# Reading a minibinder's interface with a Nudix hydrolase domain

The starting design is a 67-residue minibinder that rests a loop and two helices against a Nudix hydrolase domain-containing protein from Mammaliicoccus. All structures and binding outcomes here are computational estimates, and none has been measured.

Target sequence: MDLSIKSGEGMLNIRVGAIIKDKYGYCFHYDKKRDYYALIGGRVKYYESSDSAIKREIKEELGIQCDDIHFLSTIQNFFEYESTSYHEILFIYDVTIEESLNDLNSPHNQKIDYVSVKLSDIPEINLLPEKAKEIILKKIDVQPLFINRGKSK

Starting design: QEAEADLEGAEVSREAVLLLSSKLQKYNSVEAWERYINAFVLLALKKAKEGETDITEEEFDAELASQ

Folding the sequences together gives this model.
């Protein structure tokens, strides 16, 4: 039971996202249609801690059981999608995996566009949320982050 | 409209969400955020049972103190 709460004509969503490092680089979901990268993660469930949520999401999306996870930062993100306003509260975890994502992209594990991007290429990709890129590149202090996309108020 | 809210029937005012947001902005701690979100969710469920959507700072602070 996902933590999504109606707020006027919009939604409040509680989500987790992971900055995942493997031996090659940083692991993301890649949306080929829109040409952007996103943190691997998803919605937190009712009676679920954020660390349990991130472990569950990584197991669901990558088939990996991970224990090397650390809370890193929080983000509040405001955006519109398909005429619905979203207020997203996002827990960000720092995650290291022993597996290589390229090894996991066999036909058996190839479920969606998951890619590992080396650190030197991070500046050139469209990564969402944008502050995740700055965190990976160590250009900002790890602090609670507030992101207003400025499209719809 | 897709009804993907797992807290069916629960609704909160925009002002309540902004109150939660302002509380959370002061902390970079999973413990603080989880405590505040849990208190907020419990109040949202209580308010839904009463047919109300607003959560005041006094109510929020009282819920936090009760934990």
């Amino acid at each position: 039971m996902d933590l999504s709460i109606k707020s006027g004509e919009g939604m409040l969503n509680i989500r987790v996202g992971a900055i995942i490092k493997d031996k090659y680089g940083y692991c993301f979901h890649y949306d080929k249609k829109r040409d952007y990268y996103a943190l691997i993660g998803g919605r937190v469930k009712y009676y679920e801690s954020s660390d349990s949520a991130i472990k569950r999401e990584i197991k669901e999306e990558l088939g990996i059981q991970c224990d090397d996870i650390h809370f890193l930062s929080t983000i509040q993100n405001f955006f519109e999608y398909e005429s619905t306003s979203y207020h997203e509260i996002l827990f960000i975890y720092d995650v290291t995996i022993e597996e290589s994502l390229n090894d996991l992209n066999s036909p058996h594990n190839q479920k969606i566009d998951y890619v590992s991007v080396k650190l030197s290429d991070i500046p050139e990709i469209n990564l969402l949320p944008e502050k995740a890129k700055e965190i990976i590149l160590k250009k900002i202090d790890v602090q609670p982050l507030f992101i207003n996309r400025g499209k719809s108020k | 409209q897709e009804a993907e809210a797992d807290l069916e029937g629960a609704e909160v005012s925009r002002e309540a969400v902004l109150l939660l947001s302002s509380k959370l902005q002061k902390y970079n701690s999973v413990e603080a955020w989880e405590r505040y979100i849990n208190a907020f969710v419990l109040l949202a469920l209580k308010k839904a049972k009463e047919g109300e959507t607003d959560i005041t700072e006094e109510e929020f602070d009282a819920e936090l103190a009760s934990q």

The binder's N-terminal loop runs beside target Leu3 to Ser7, pairing backbones with Lys6. Helix 1 lies over target Leu12, Gln76, His87 and Ile89. Helix 2 covers target Ile14, Phe71 and Phe91 and reaches Tyr46 and Ser50. Each trial alters the working design, the best so far, and its changes are kept only if predicted binding improves.

## The N-terminal loop and the central strands

Problem 1. Is the A5I + L7A + A10W + L20F variant predicted to bind more tightly than the starting design?

Solution. No; predicted binding is far weaker. Binder Trp10 reaches target Met1, Leu3 and Ile5, but Ala7 gives up leucine's contacts with Leu3 and Ile5. Binder position 20 trades target Ile89 for Leu12, and Ile5 of the binder makes no lasting contact. Added bulk apparently fails to replace the original fit.

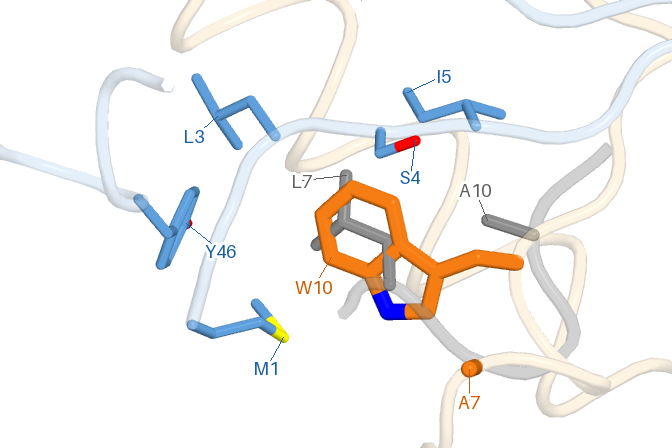
A10W + L7A near target Met1, Leu3 and Ile5, with old side chains gray, new ones orange and target residues blue. Each close-up shows one of several predicted models, with close polar atoms joined by dashes; the text counts only contacts that most of the models share.

Problem 2. Would D6E + S13M + I37T loosen the modelled grip?

Solution. Yes, severely: no reliable bound arrangement is predicted. Binder Asp6 and Ser13 only grazed the target, whereas Ile37 sat against target Ile14 and Phe91. A smaller, polar threonine on that oily patch is the likeliest cause.

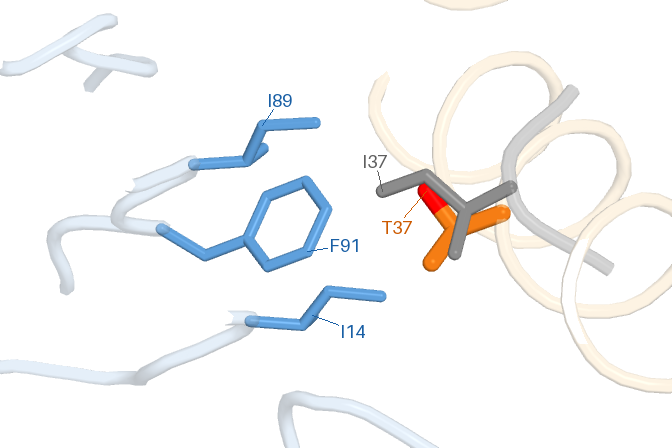
I37T beside target Ile14, Ile89 and Phe91.

Problem 3. Is E4H + S21Y + N28M expected to bind less well than the working design?

Solution. Yes, less well. Binder Tyr21 touches more of the target and hydrogen-bonds to its His87, but loses serine's bonds to target Gln76. Binder Val17 and Leu24 also lose contacts, suggesting that the ring crowds helix 1. Binder Met28 leaves target Pro144, and His4 only brushes target Met1.

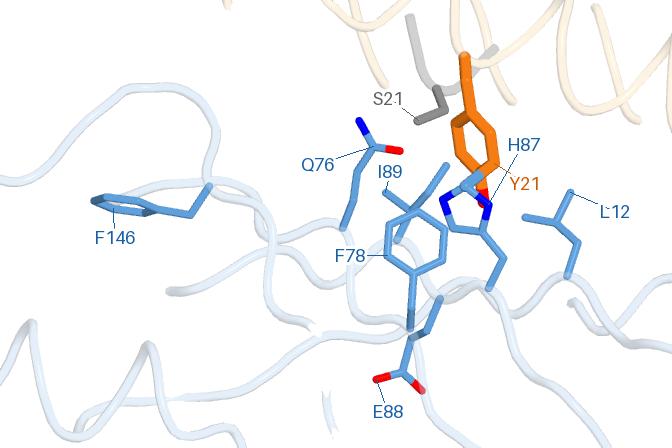
S21Y among target Leu12, Gln76, His87 and Ile89.

Problem 4. Does E4L + E11R + I37V tighten predicted binding?

Solution. No, it weakens it. Binder Leu4 finds target Tyr46, but Arg11 brings a positive charge next to target Lys6. The shorter binder Val37 keeps target Ile14 and loses Phe91. Repulsion and poorer filling may both contribute.

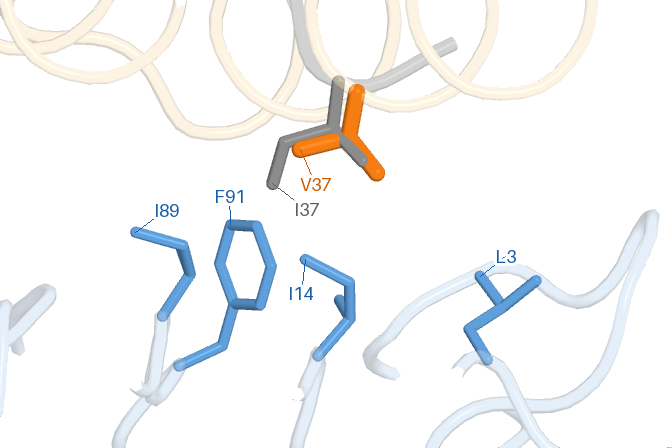
I37V beside target Ile14, Ile89 and Phe91.

Problem 5. Would E11L + F40W + L42F be expected to lose grip?

Solution. Yes, by a wide margin. Binder Leu11 still meets target Lys6, now without an opposite charge. Binder Trp40 adds target Ile5 to its Leu12 contact, while Phe42, like leucine, hardly reaches target Tyr46. Binder Trp33 loses target Gln76 and Ile89 and gains Phe71 and Pro144, but the contacts leave so large a drop unexplained.

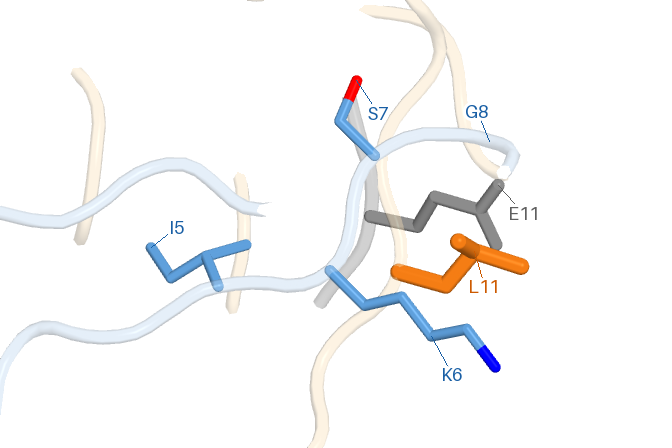
E11L beside target Ile5, Lys6, Ser7 and Gly8.

## The ends of the helices

Problem 6. Does Q1R + A10V + V30L bind less well in the model?

Solution. No, it is predicted to bind better, and it becomes the working design. Binder Leu30 meets target Phe71 and Phe91 as valine did, and its extra length may fill that aromatic patch better. Binder Arg1 makes no stable contact and Val10 stays marginal. Binder Arg14 gains a hydrogen bond to target Ser7, and Gln25 reaches target Leu145. No single change can be credited.

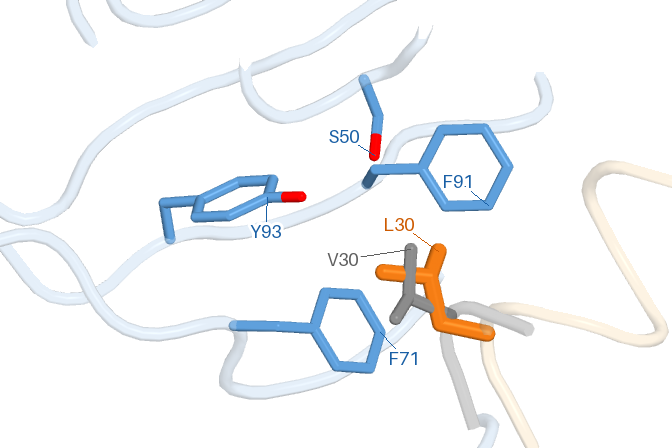
V30L near target Phe71, Phe91 and Tyr93.

Problem 7. Is V10S + R14D + F40N predicted to bind more tightly than the working design?

Solution. No; it fares far worse, with no trustworthy complex predicted. Binder Val10 was peripheral, Arg14 bonded to target Ser7, and Phe40 covered target Leu12. Replacing that hydrophobic ring with a small amide is plausibly costly.

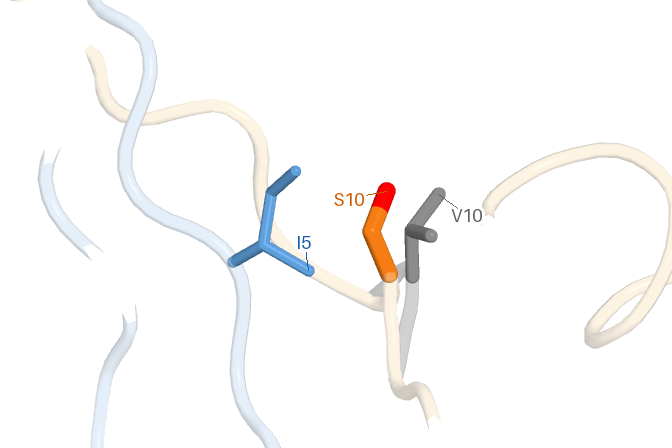
V10S beside target Ile5.

Problem 8. Would A5V + L42D + E63M loosen the modelled grip?

Solution. No, the predicted grip tightens, and all these changes join the working design. Binder Leu42 scarcely touched target Tyr46, whereas Asp42 hydrogen-bonds to both Tyr46 and Tyr47, which offer polar groups as well as rings. Binder Val5 settles against target Met1 and Tyr46. Binder Met63, in helix 3, makes no lasting contact, so the gain probably comes from positions 5 and 42.

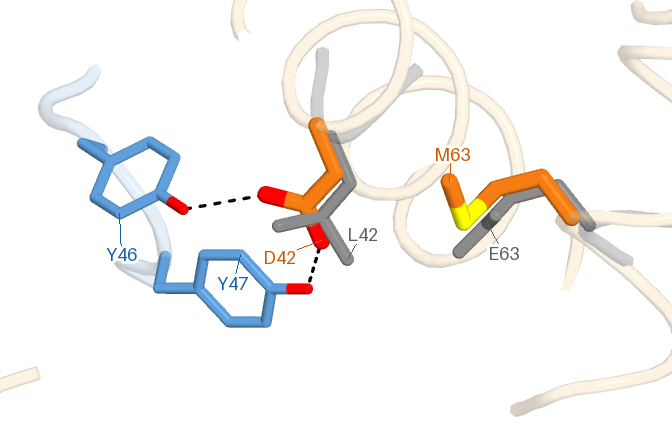
L42D + E63M, with target Tyr46 and Tyr47.

Problem 9. Is D6N + L24T + F40E + V41T expected to bind less well?

Solution. Yes, far less well, and the model cannot place it confidently. Binder Asp6 was marginal, but Leu24 covered target Ile89, Phe40 target Leu12, and Val41 target Leu3 and Tyr46. Making these side chains polar probably strips away much of the hydrophobic contact.

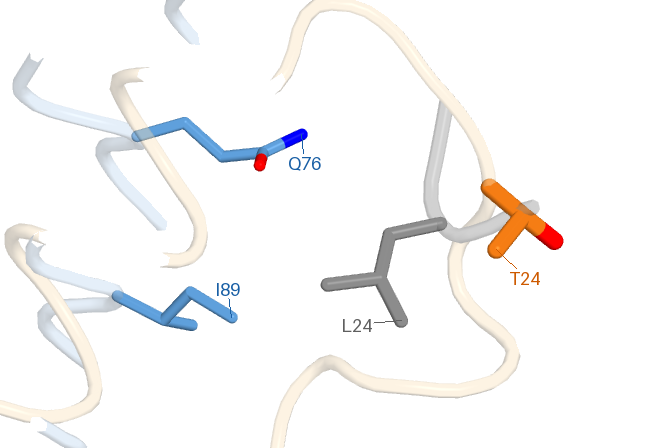
L24T overlaid on the earlier design's pose, near target Gln76 and Ile89.

## Helix 1 and its surroundings

Problem 10. Does R14Q + L24I + N38W strengthen predicted binding?

Solution. No, predicted binding is weaker. Binder Ile24 keeps target Ile89 and adds Leu145, while Trp38 keeps target Tyr47 and adds Glu48. Binder Gln14 only skims target Ser7. Elsewhere, binder Ser13 loses its bond to Ser7 and Gln25 leaves target Ile147, which may outweigh the additions.

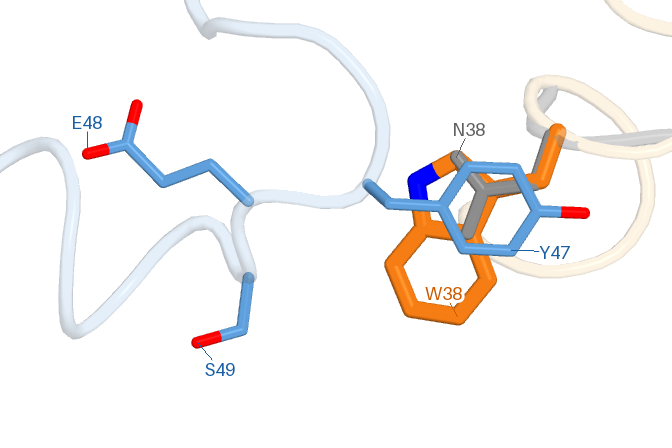
N38W beside target Tyr47, Glu48 and Ser49.

Problem 11. Would D6W + V17N + Q25F be expected to lose grip?

Solution. Yes, its modelled grip loosens. Binder Asn17 hydrogen-bonds to target Ser7 and His87 but abandons Leu12, so new polar bonds may not repay lost hydrophobic cover. Binder Trp6 meets target Met1 as Val5 loses it. Binder Phe25 merely keeps glutamine's partners, target Leu145 and Ile147.

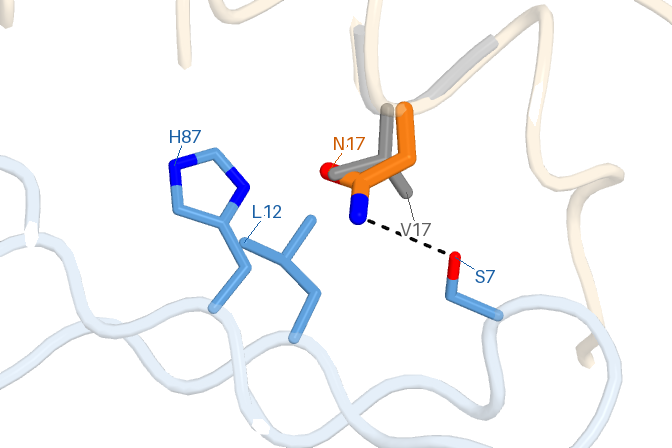
V17N among target Ser7, Leu12 and His87.

## Helix 2 and the surface around target Ser50

Problem 12. Does V12Q + Q25M + E34S + N38D bind less well in the model?

Solution. Yes, much less well, with no dependable predicted pose. Binder Glu34 bonded to the side chain and backbone of target Ser50, a reach serine probably lacks. Also replaced are binder Val12 against target Ile5, Gln25 against target Leu145 and Ile147, and Asn38 against target Tyr47, so the cause may be shared.

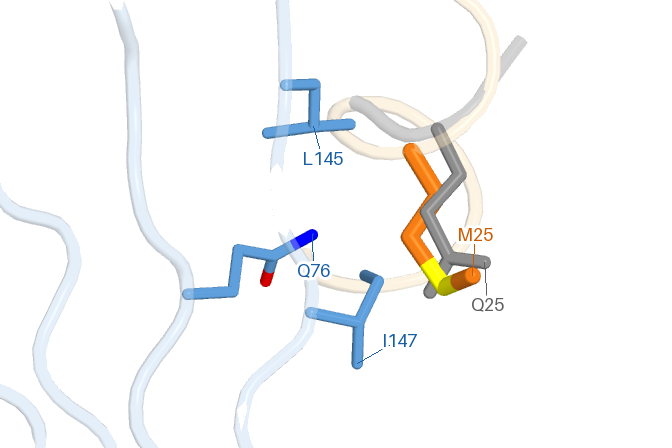
Q25M overlaid on the earlier design's pose, near target Gln76, Leu145 and Ile147.

Problem 13. Is R14L + E34F + F40V predicted to bind more tightly?

Solution. No; it is far worse, and its position on the target is uncertain. Binder Arg14 had little contact left to lose. Phenylalanine at binder position 34 cannot reproduce glutamate's bonds to target Ser50, and Val40 offers target Leu12 much less surface. Either could be responsible.

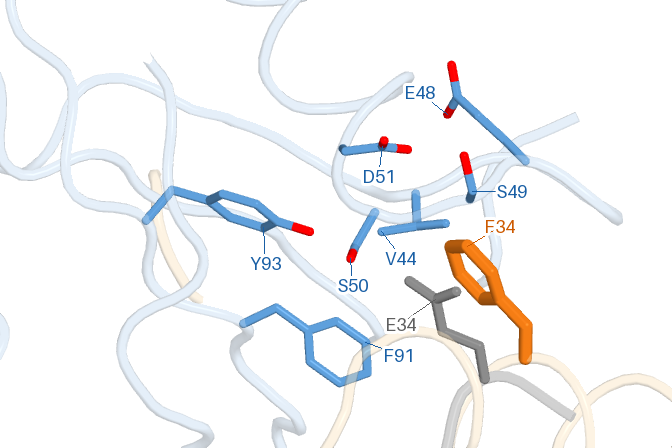
E34F overlaid on the earlier design's pose, near target Ser49, Ser50 and Phe91.

Problem 14. Would E34Y + I37A + L45G loosen the modelled grip?

Solution. Yes, drastically, leaving no convincing complex. Tyrosine can hydrogen-bond, but differs from glutamate in shape and charge. Binder Ala37 loses most of the side chain that met target Ile14, Ile89 and Phe91. Binder Gly45 has none to offer target Tyr46 and may also destabilize the helix.

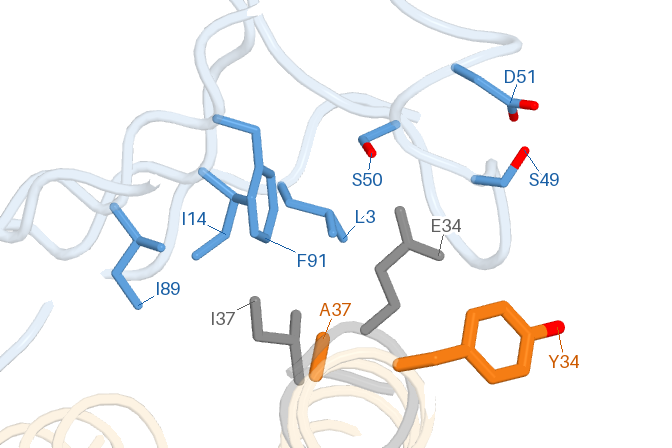
E34Y + I37A overlaid on the earlier design's pose, near target Ile14, Ser50, Ile89 and Phe91.

Problem 15. Is S13A + L24F + L30V + E34F expected to bind less well?

Solution. Yes, far less well; the prediction settles on no credible pose. Binder Ser13 bonded to target Ser7, and Leu24 fitted against target Ile89. Binder Val30 was tolerated in the starting design, so it seems an unlikely sole cause. Losing binder Glu34 is the common thread with the preceding trials, though it is never tested alone.

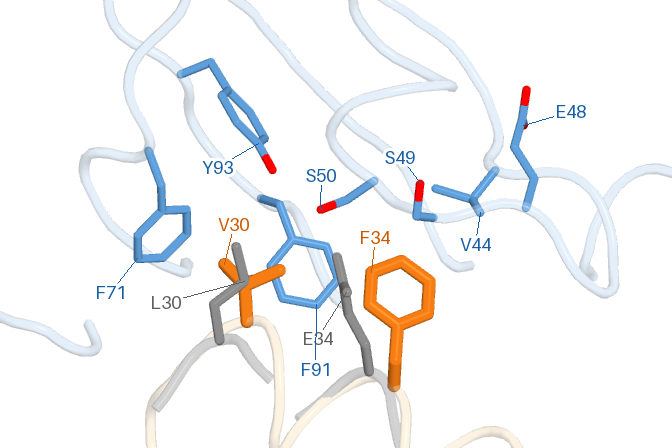
E34F + L30V near target Ser50, Phe71 and Phe91.

## The rim of the interface

Problem 16. Does E11G + S21D + L30H + L45M tighten predicted binding?

Solution. No, it weakens it. Binder Gly11 retains only a faint touch on target Lys6. Binder Asp21 keeps a side-chain bond to target Gln76 but loses the one involving backbone, and Leu20 and Leu24 slip off target Ile89. Binder Met45 still meets target Tyr46, and His30 target Phe71 and Phe91, although polar histidine may suit those rings less well.

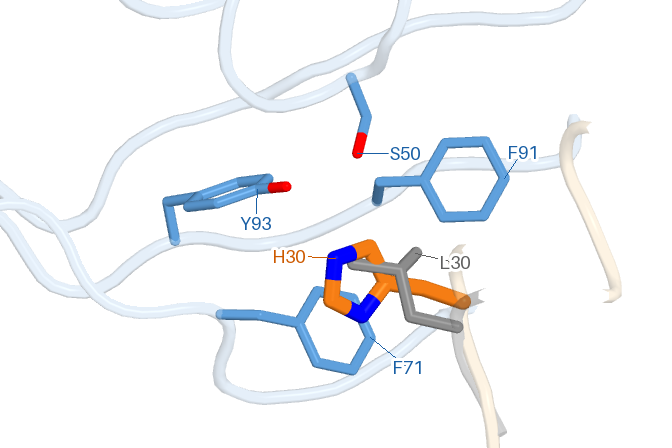
L30H near target Phe71, Phe91 and Tyr93.

Problem 17. Would L7W + E11F + S21L be expected to lose grip?

Solution. Yes, a great deal. Binder Trp7 keeps target Met1 but loses Leu3. Binder Phe11 spreads over target Lys6, Ser7 and Gly8, while Val12 loses its backbone pairing with Gly8. Binder Leu21 exchanges the bonds to target Gln76 for contact with His87 and Ile89. Greater bulk seems a poor substitute for these specific interactions.

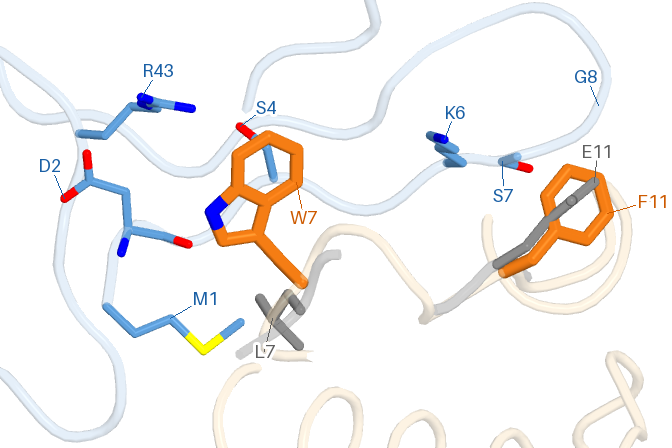
L7W + E11F near target Met1, Lys6, Ser7 and Gly8.

Problem 18. Does R14P + N28P + W33H + M63E bind less well in the model?

Solution. No, it is predicted to bind better, and the changes are kept. Binder His33 gives up tryptophan's contacts with target Phe71 and Pro144, but keeps Phe91 and Leu145 and forms a hydrogen bond to Thr74. Binder Pro14 sits against target Ser7 and Gly8, where arginine made only glancing contact, and Pro28 retains target Pro144. The prolines may stiffen the start of helix 1 and the loop after it. Binder position 63 returns to glutamate, still without steady contact. The individual contributions are unresolved.

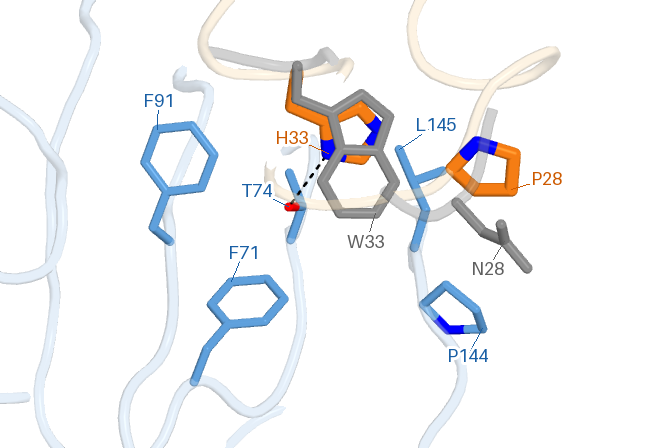
W33H + N28P near target Thr74, Phe91, Pro144 and Leu145.

## The whole interface

The best design overall carries Q1R + A5V + A10V + R14P + N28P + V30L + W33H + L42D. It is predicted to bind far better than the starting design, with a confidently modelled interface.

Final design: REAEVDLEGVEVSPEAVLLLSSKLQKYPSLEAHERYINAFVDLALKKAKEGETDITEEEFDAELASQ

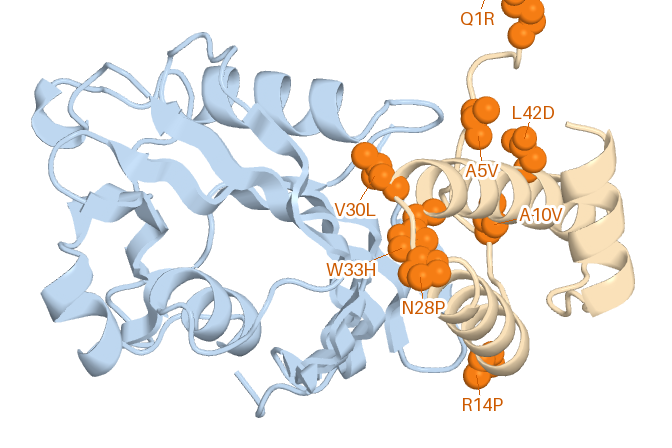
The final complex, with the target pale blue, the binder pale orange and side chains that differ from the start as orange spheres.

Because changes came in groups, each preference is an inference. The predictions favor a hydrophobic center: binder Val17 and Phe40 over target Leu12, Leu20 and Leu24 over target Ile89, Leu30 against target Phe71 and Phe91, and Ile37 among target Ile14, Ile89 and Phe91. Binder Val5, Leu7, Val41 and Leu45 extend this cover across target Met1, Leu3 and Tyr46.

Around that center, they favor well-placed polar groups: a small Ser21 for target Gln76, His33 for target Thr74, Glu34 for target Ser50, and Asp42 for target Tyr46 and Tyr47. The binder's loop does best with Glu11 beside target Lys6 and Val12 pairing with that residue's backbone, and prolines suit binder positions 14 and 28.

The predictions argue against shrinking binder Ile37 or Phe40 or making them polar, replacing Ser21 or Glu34, and putting positive charge beside target Lys6. They also discourage adding large aromatic side chains simply to touch more of the target, since the variants that did so all fared worse.